# Side-chain preferences of a minibinder against a bacterial nucleotidyltransferase family protein

A histidine on a short helix lies at the centre of the site considered here, on a bacterial nucleotidyltransferase family protein. Around it are small nonpolar residues, an arginine-bearing helix, a group of aspartates and a loop phenylalanine. All structures and outcomes below are computed predictions, and real binding may differ.

Target sequence: MAPRPTSRAGIEEQNRLLLDRYRHFRLAADAVTATWQFHPHVMAVSLIGSVARDPWKEVPCSTPYRRARIELWHECKDLDLALWLSDLSDLNALRRKSAAAVRKLMERRRIGVAAHQVDVFILEPGTDRYLGRLCAFNACPKGKRECLVPGCGDMPFLRQHDEFEWWADTLAPGGAVRLFDRASGTVATAASLRLPETAESG

Starting minibinder, 72 residues: NRLIRAAERFARRALRAGDPRVIANPGFIFAMNGLDYLDDEGLLDDDERREFRDIYQRARDDRERAKREGRR

The histidine, target His116, is surrounded by the binder's second helix (Phe28, Met32) and third helix (Tyr56, Ala59, Arg60, Arg63). Binder Ile29 and Asn33 lie along the adjoining target loop, while binder Asp36 and Asp40 pair with target Arg95 and Arg103. Each step makes replacements in the binder and is compared with the parent, the best design up to that point. Replacements are carried forward only where stated.

1. Met32Val and Asp36Glu together are predicted to impair binding. In the parent's second helix, Met32 rests against target His116 and Asp36 forms salt bridges with target Arg95 and Arg103. The variant cannot be placed reliably, so its contacts are unknown. Since glutamate preserves the charge, its extra length or valine's shorter reach may be responsible.

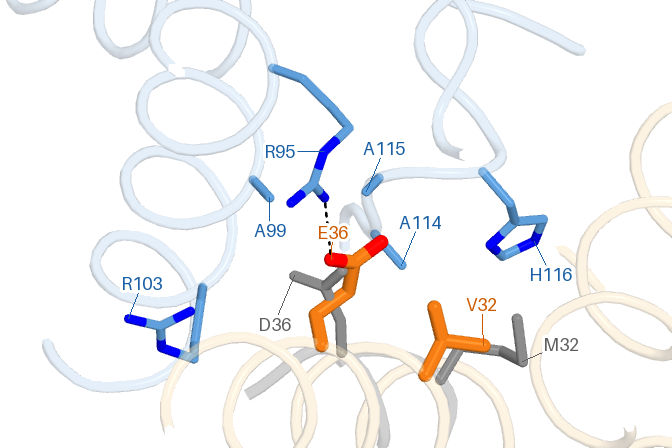
Asp36Glu and Met32Val near target Arg95, Arg103 and His116, with old side chains in gray, new ones in orange and target residues in blue. Only one of the repeated predictions is pictured each time, with dashes for its possible hydrogen bonds; the description keeps to bonds found in a majority of the models.

2. With Phe28Gln, Phe30Trp, Asn33Gly and Asp40Gln, computed binding goes down sharply. These second-helix positions normally meet target His116, Met106, the Val113 backbone and the Arg95/Arg103 pair, respectively. No dependable complex emerges. Glycine lacks Asn33's hydrogen-bonding amide and glutamine lacks Asp40's charge, but the effects cannot be separated.

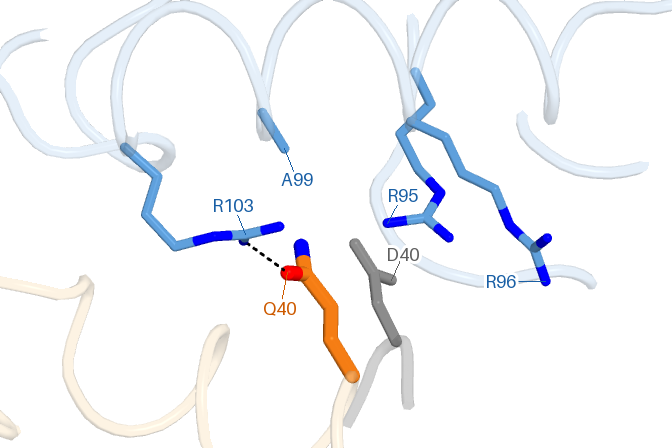
Asp40Gln beside target Arg95, Arg96 and Arg103.

3. Val22Ile, Tyr56Arg, Arg60Val and Arg63Pro give a poorer predicted binder. The binder shifts, and the salt bridges from third-helix positions 60 and 63 to target Asp119 and Asp78 disappear, as does that from binder Asp40 to target Arg103. Arg56 still touches target His116 and Phe137 but brings positive charge near target Arg95. Proline may also distort the helix. Loop position 22 makes no lasting contact in either form.

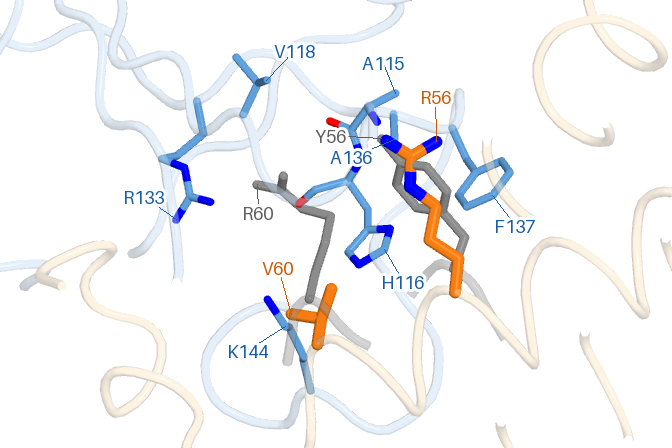
Tyr56Arg and Arg60Val with target His116, Arg133 and Phe137.

4. Under Ala24Asp, Met32Leu, Tyr37Glu and Lys67Phe, the modelled interaction gets much weaker. In the parent, Ala24 grazes target Arg21, Met32 and Tyr37 lie against target His116 and Arg103, and Lys67 pairs with target Asp80. Phenylalanine cannot supply that salt bridge, although with the variant's placement uncertain this is only one possible cause.

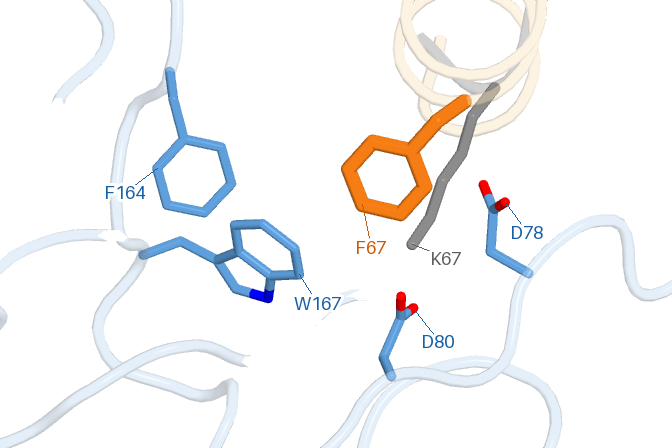
Lys67Phe near target Asp78, Asp80 and Trp167.

5. The combination of Ile23Leu, Asp40Ser, Tyr56Glu and Arg71Ala is far inferior by the score and yields no trustworthy arrangement. Serine removes the charge facing target Arg95 and Arg103, and glutamate puts an acid where Tyr56 covers target Ala115, His116, Ala136 and Phe137. Both seem likelier causes than the mild change beside target Arg21 at position 23 or the loss of Arg71, which has no regular partner.

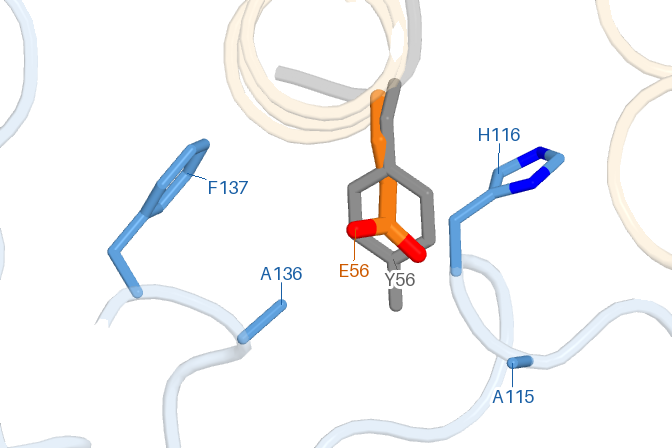
Tyr56Glu among target Ala115, His116, Ala136 and Phe137.

6. Ala24Leu with Ile29Arg lowers computed binding. The parent's Ala24 only brushes target Arg21, whereas Ile29 fits against target Gly112, Val113 and Ala114. The new contacts are unresolved, but a long, charged arginine plausibly suits this small nonpolar surface poorly.

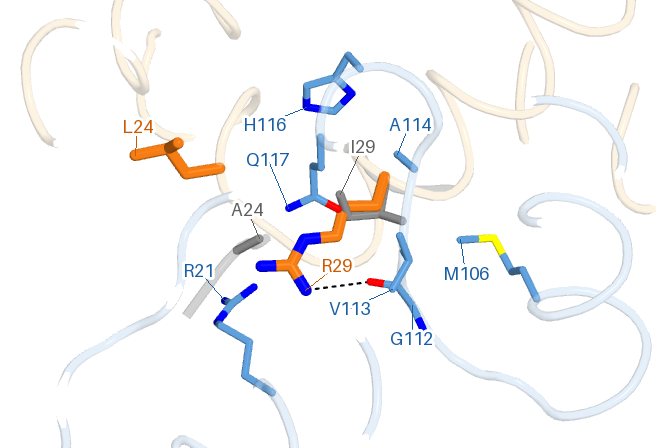
Ile29Arg and Ala24Leu with target Arg21, Gly112, Val113 and Ala114.

7. Val22Tyr and Arg53Met leave computed binding essentially unchanged. Position 22 remains out of steady contact, and methionine in the third helix leans on target Phe137 as arginine does. That contact probably depends on the side chain's hydrocarbon portion more than on its charge.

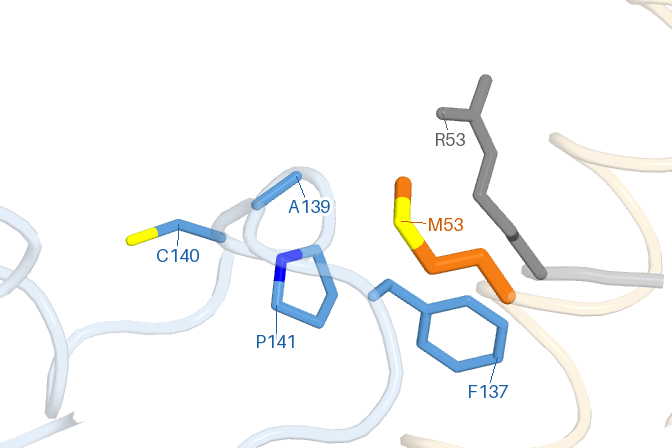
Arg53Met beside target Phe137 and Pro141.

8. Phe30Val, Met32Gln, Asp40Ser and Ala59Ile make a much poorer predicted binder, with no settled position on the target. In the parent, Phe30 covers target Met106, Met32 and Ala59 flank target His116, and Asp40 pairs with target Arg95 and Arg103. Reduced nonpolar contact, crowding of the histidine and the missing charge could each contribute.

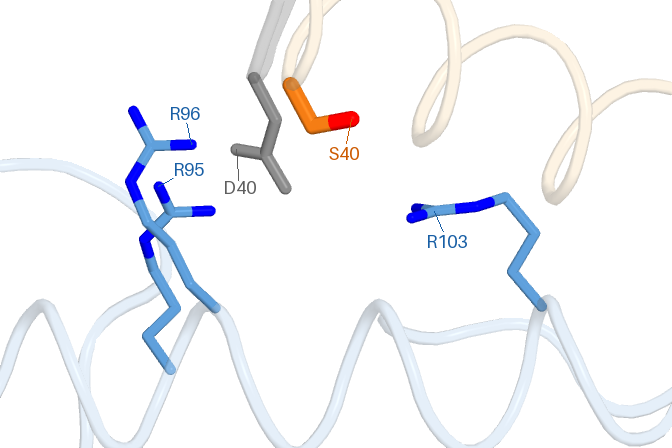
Asp40Ser facing target Arg95, Arg96 and Arg103.

9. Ile29Phe and Glu64His are predicted to impair binding severely. The variant's geometry is uncertain, but an aromatic ring may be too bulky for Ile29's place against target Gly112 to Ala114. In the third helix, histidine removes an acid that sits near target Asp119, and with it the salt bridge to target Arg133.

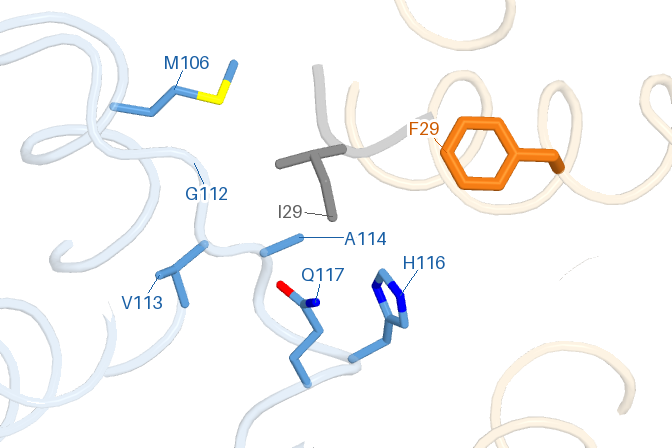
Ile29Phe near target Gly112, Val113 and Ala114, with the variant superimposed on the parent's pose.

10. With Ile23Gln and Asp61Trp, the modelled interaction gets much stronger, and this variant becomes the parent. In the loop before the second helix, Ile23 lies against target Arg21, whereas Gln23 hydrogen bonds to target His116. Trp61 reaches target Glu163 from a previously unengaged third-helix position. A polar partner for the central histidine is a plausible source of the gain, though this step does not isolate it.

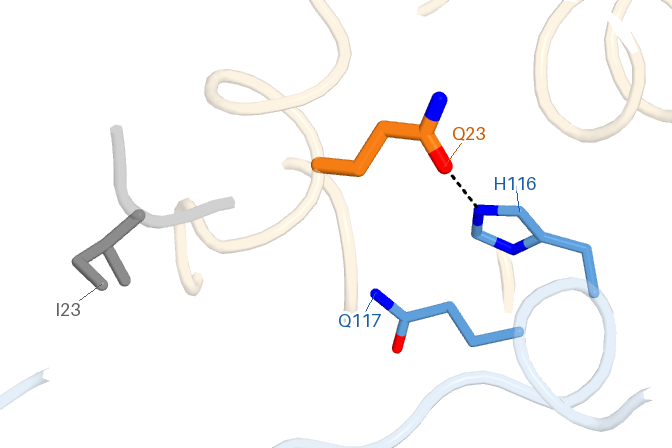
Ile23Gln with target His116 and Gln117, the earlier binder superimposed on the new pose.

11. Asn33Val and Asp36Glu send computed binding steeply down, leaving no credible complex. The parent's Asn33 hydrogen bonds to the backbone of target Val113 and Ala115, which valine's side chain cannot do. Asp36 pairs with target Arg103, and lengthening it may add to the penalty, as suspected in step 1.

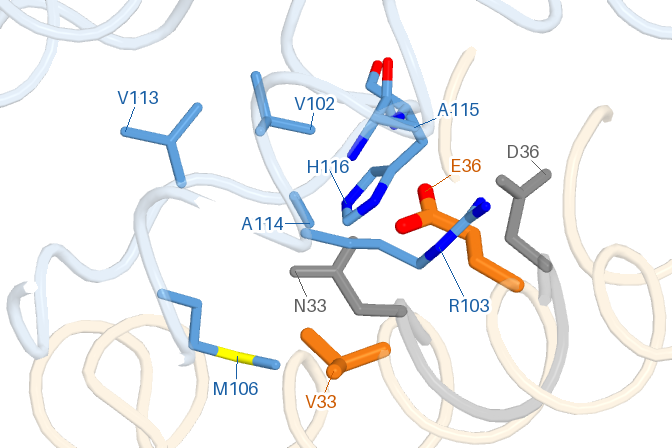
Asn33Val and Asp36Glu near target Arg103, Val113 and Ala115, with the variant overlaid on the parent's pose.

12. Arg58Asp and Arg63Leu are predicted to improve binding, and both are carried forward. Leu63 gives up arginine's salt bridges to target Asp78 and Asp119 and its hydrogen bond to the target His116 backbone, settling against target Lys77 and Gln117. Asp58 only skims target Lys144. Gains elsewhere may outweigh the losses: binder Arg60 now pairs with target Asp78, binder Gln23 hydrogen bonds to target Gln117, and binder Ala24 meets target Arg21.

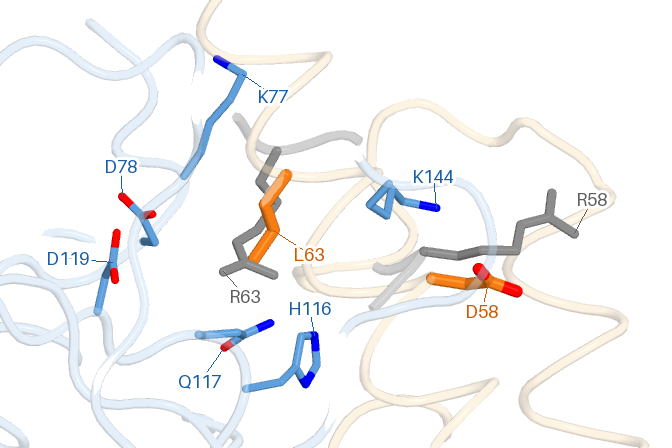
Arg63Leu and Arg58Asp with target Lys77, Asp78, Gln117 and Lys144.

13. The variant with Met32Ser and Asp36Tyr is greatly inferior by the score and cannot be positioned with confidence. Serine is probably too short to reproduce Met32's contact with target His116. Tyrosine removes the salt bridge to target Arg103 and adds a ring for which there may be little room.

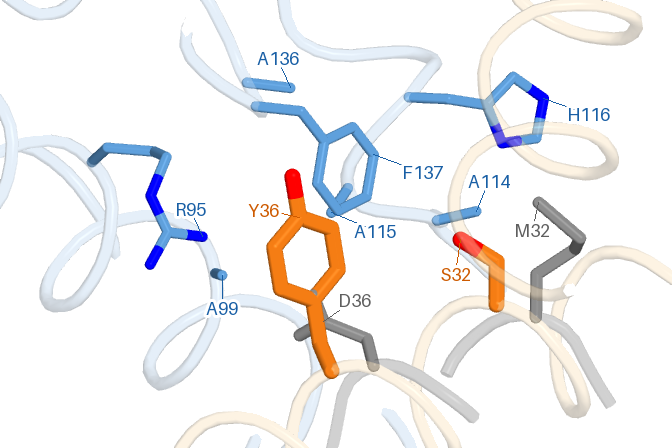
Asp36Tyr and Met32Ser near target Arg95, Ala115 and His116.

14. After Ala7Leu and Trp61Asp, the modelled interaction is about as strong as before, so the parent keeps Trp61. First-helix position 7 stays clear of the target. Tryptophan's contact, by now with target Lys144, becomes a salt bridge; binder Asp54 gains another with target Lys142, and binder Arg49 leaves target Phe137. That tryptophan is dispensable here suggests Gln23 supplies most of the gain in step 10.

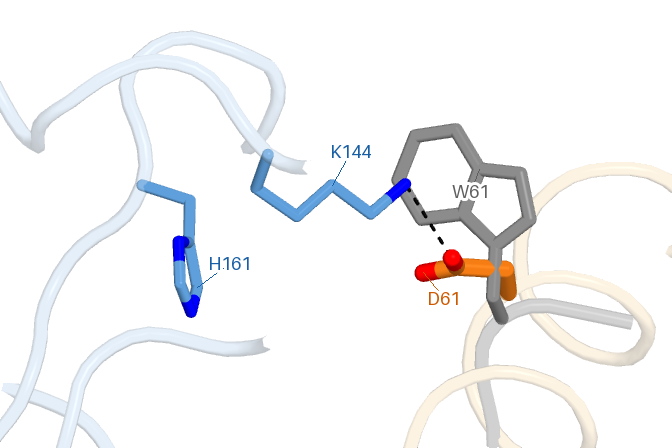
Trp61Asp beside target Lys144 and His161.

15. Arg21His, Asp36Thr, Tyr37Phe and Leu63Ile produce a better predicted binder, which becomes the parent. Ile63 adds target Asp78 to leucine's contacts. Thr36 exchanges the salt bridge to target Arg103 for packing against target Ala115, while Phe37 stays on that arginine. In the binder's loop, His21 hydrogen bonds to target Glu75, replacing a salt bridge there and a bond to target Gln14, and the backbone of binder Pro20 bonds to target Lys77. Binder Asp40 loses its salt bridges to target Arg96 and Arg103. No single replacement can be credited, but ion pairing with target Arg103 appears unnecessary.

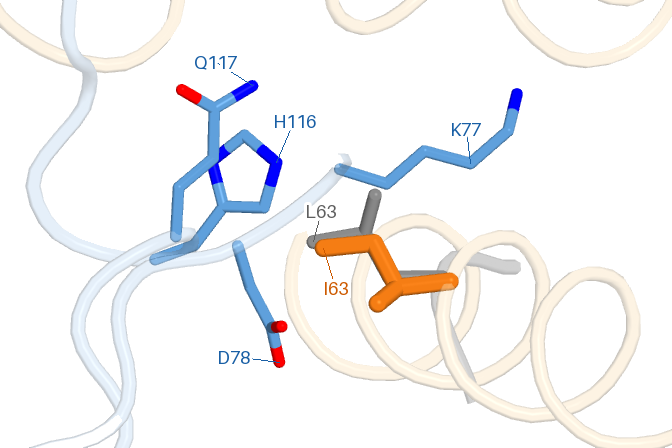
Leu63Ile against target Lys77, Asp78 and Gln117.

16. Tyr56Ser with Gln57Val is level with the parent by the score and is not retained. Ser56 keeps target Phe137 but loses target His116 and Ala136, and binder Phe52 parts from target Phe137. Val57 preserves glutamine's contact with target Pro141 and adds target Phe137 and Lys144. Either this packing compensates, or the tyrosine ring matters less than its contacts imply.

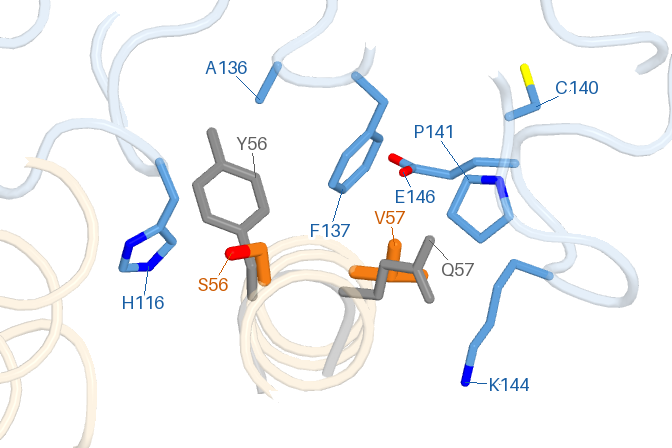
Gln57Val and Tyr56Ser with target His116, Phe137, Pro141 and Lys144.

17. Asp54Glu and Ala66Ser make no appreciable difference to computed binding, and the parent stands. Position 54 loses a marginal contact with target Lys142, while Ser66 adds a hydrogen bond to target Lys77. Any benefit may be offset by lost packing between binder Gln57 and target Pro141, and between binder Lys67 and target Asp78.

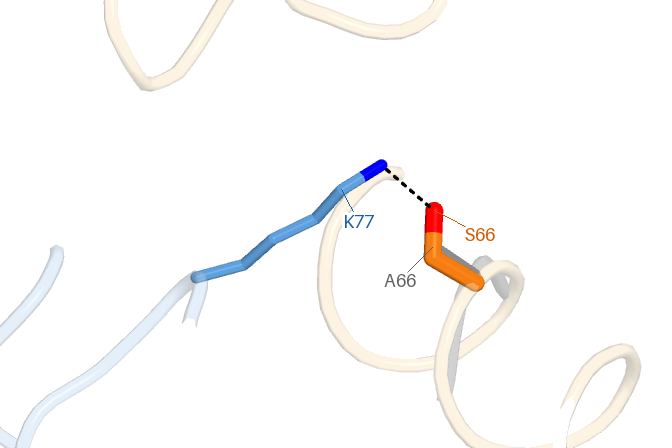
Ala66Ser beside target Lys77.

The best design overall is that of step 15: NRLIRAAERFARRALRAGDPHVQANPGFIFAMNGLTFLDDEGLLDDDERREFRDIYQDARWDIERAKREGRR

It is a far better predicted binder than the starting design, from which it differs by Arg21His, Ile23Gln, Asp36Thr, Tyr37Phe, Arg58Asp, Asp61Trp and Arg63Ile.

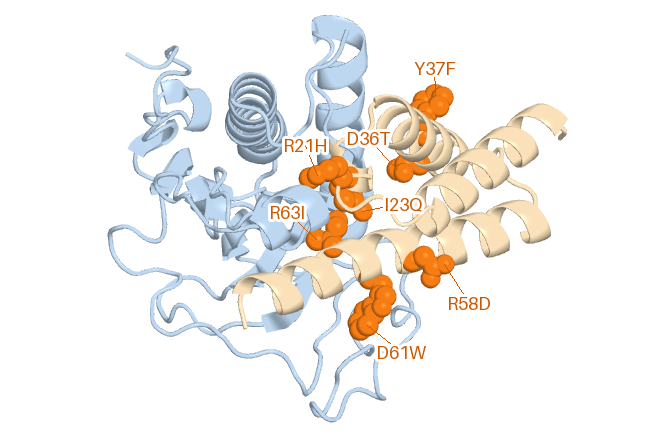
The whole final complex, with the target in pale blue, the binder in pale orange and side chains that differ from the start as orange spheres.

The predictions favor a binder that encloses target His116 with Phe28, Met32 and Ala59 and offers Gln23 as a hydrogen-bond partner to target His116 and Gln117. Along the second helix, they favor Ile29 on the target's nonpolar loop, Asn33 bonded to its backbone, a compact residue at 36, aromatic rings at 30 and 37, and Asp40 opposite target Arg95. Along the third, they favor a branched nonpolar residue at 63, with Arg60 and Lys67 facing the target's aspartates and Glu64 facing target Arg133. Binder positions 22, 53, 54, 61 and 66 appear more tolerant.

Predicted binding falls in variants with larger side chains at binder position 29 or 36, a charge at 56, proline at 63, or the loss of Met32, Asn33 or Asp40. Because each of these replacements is accompanied by others, they are features to avoid by inference, and their individual costs remain uncertain.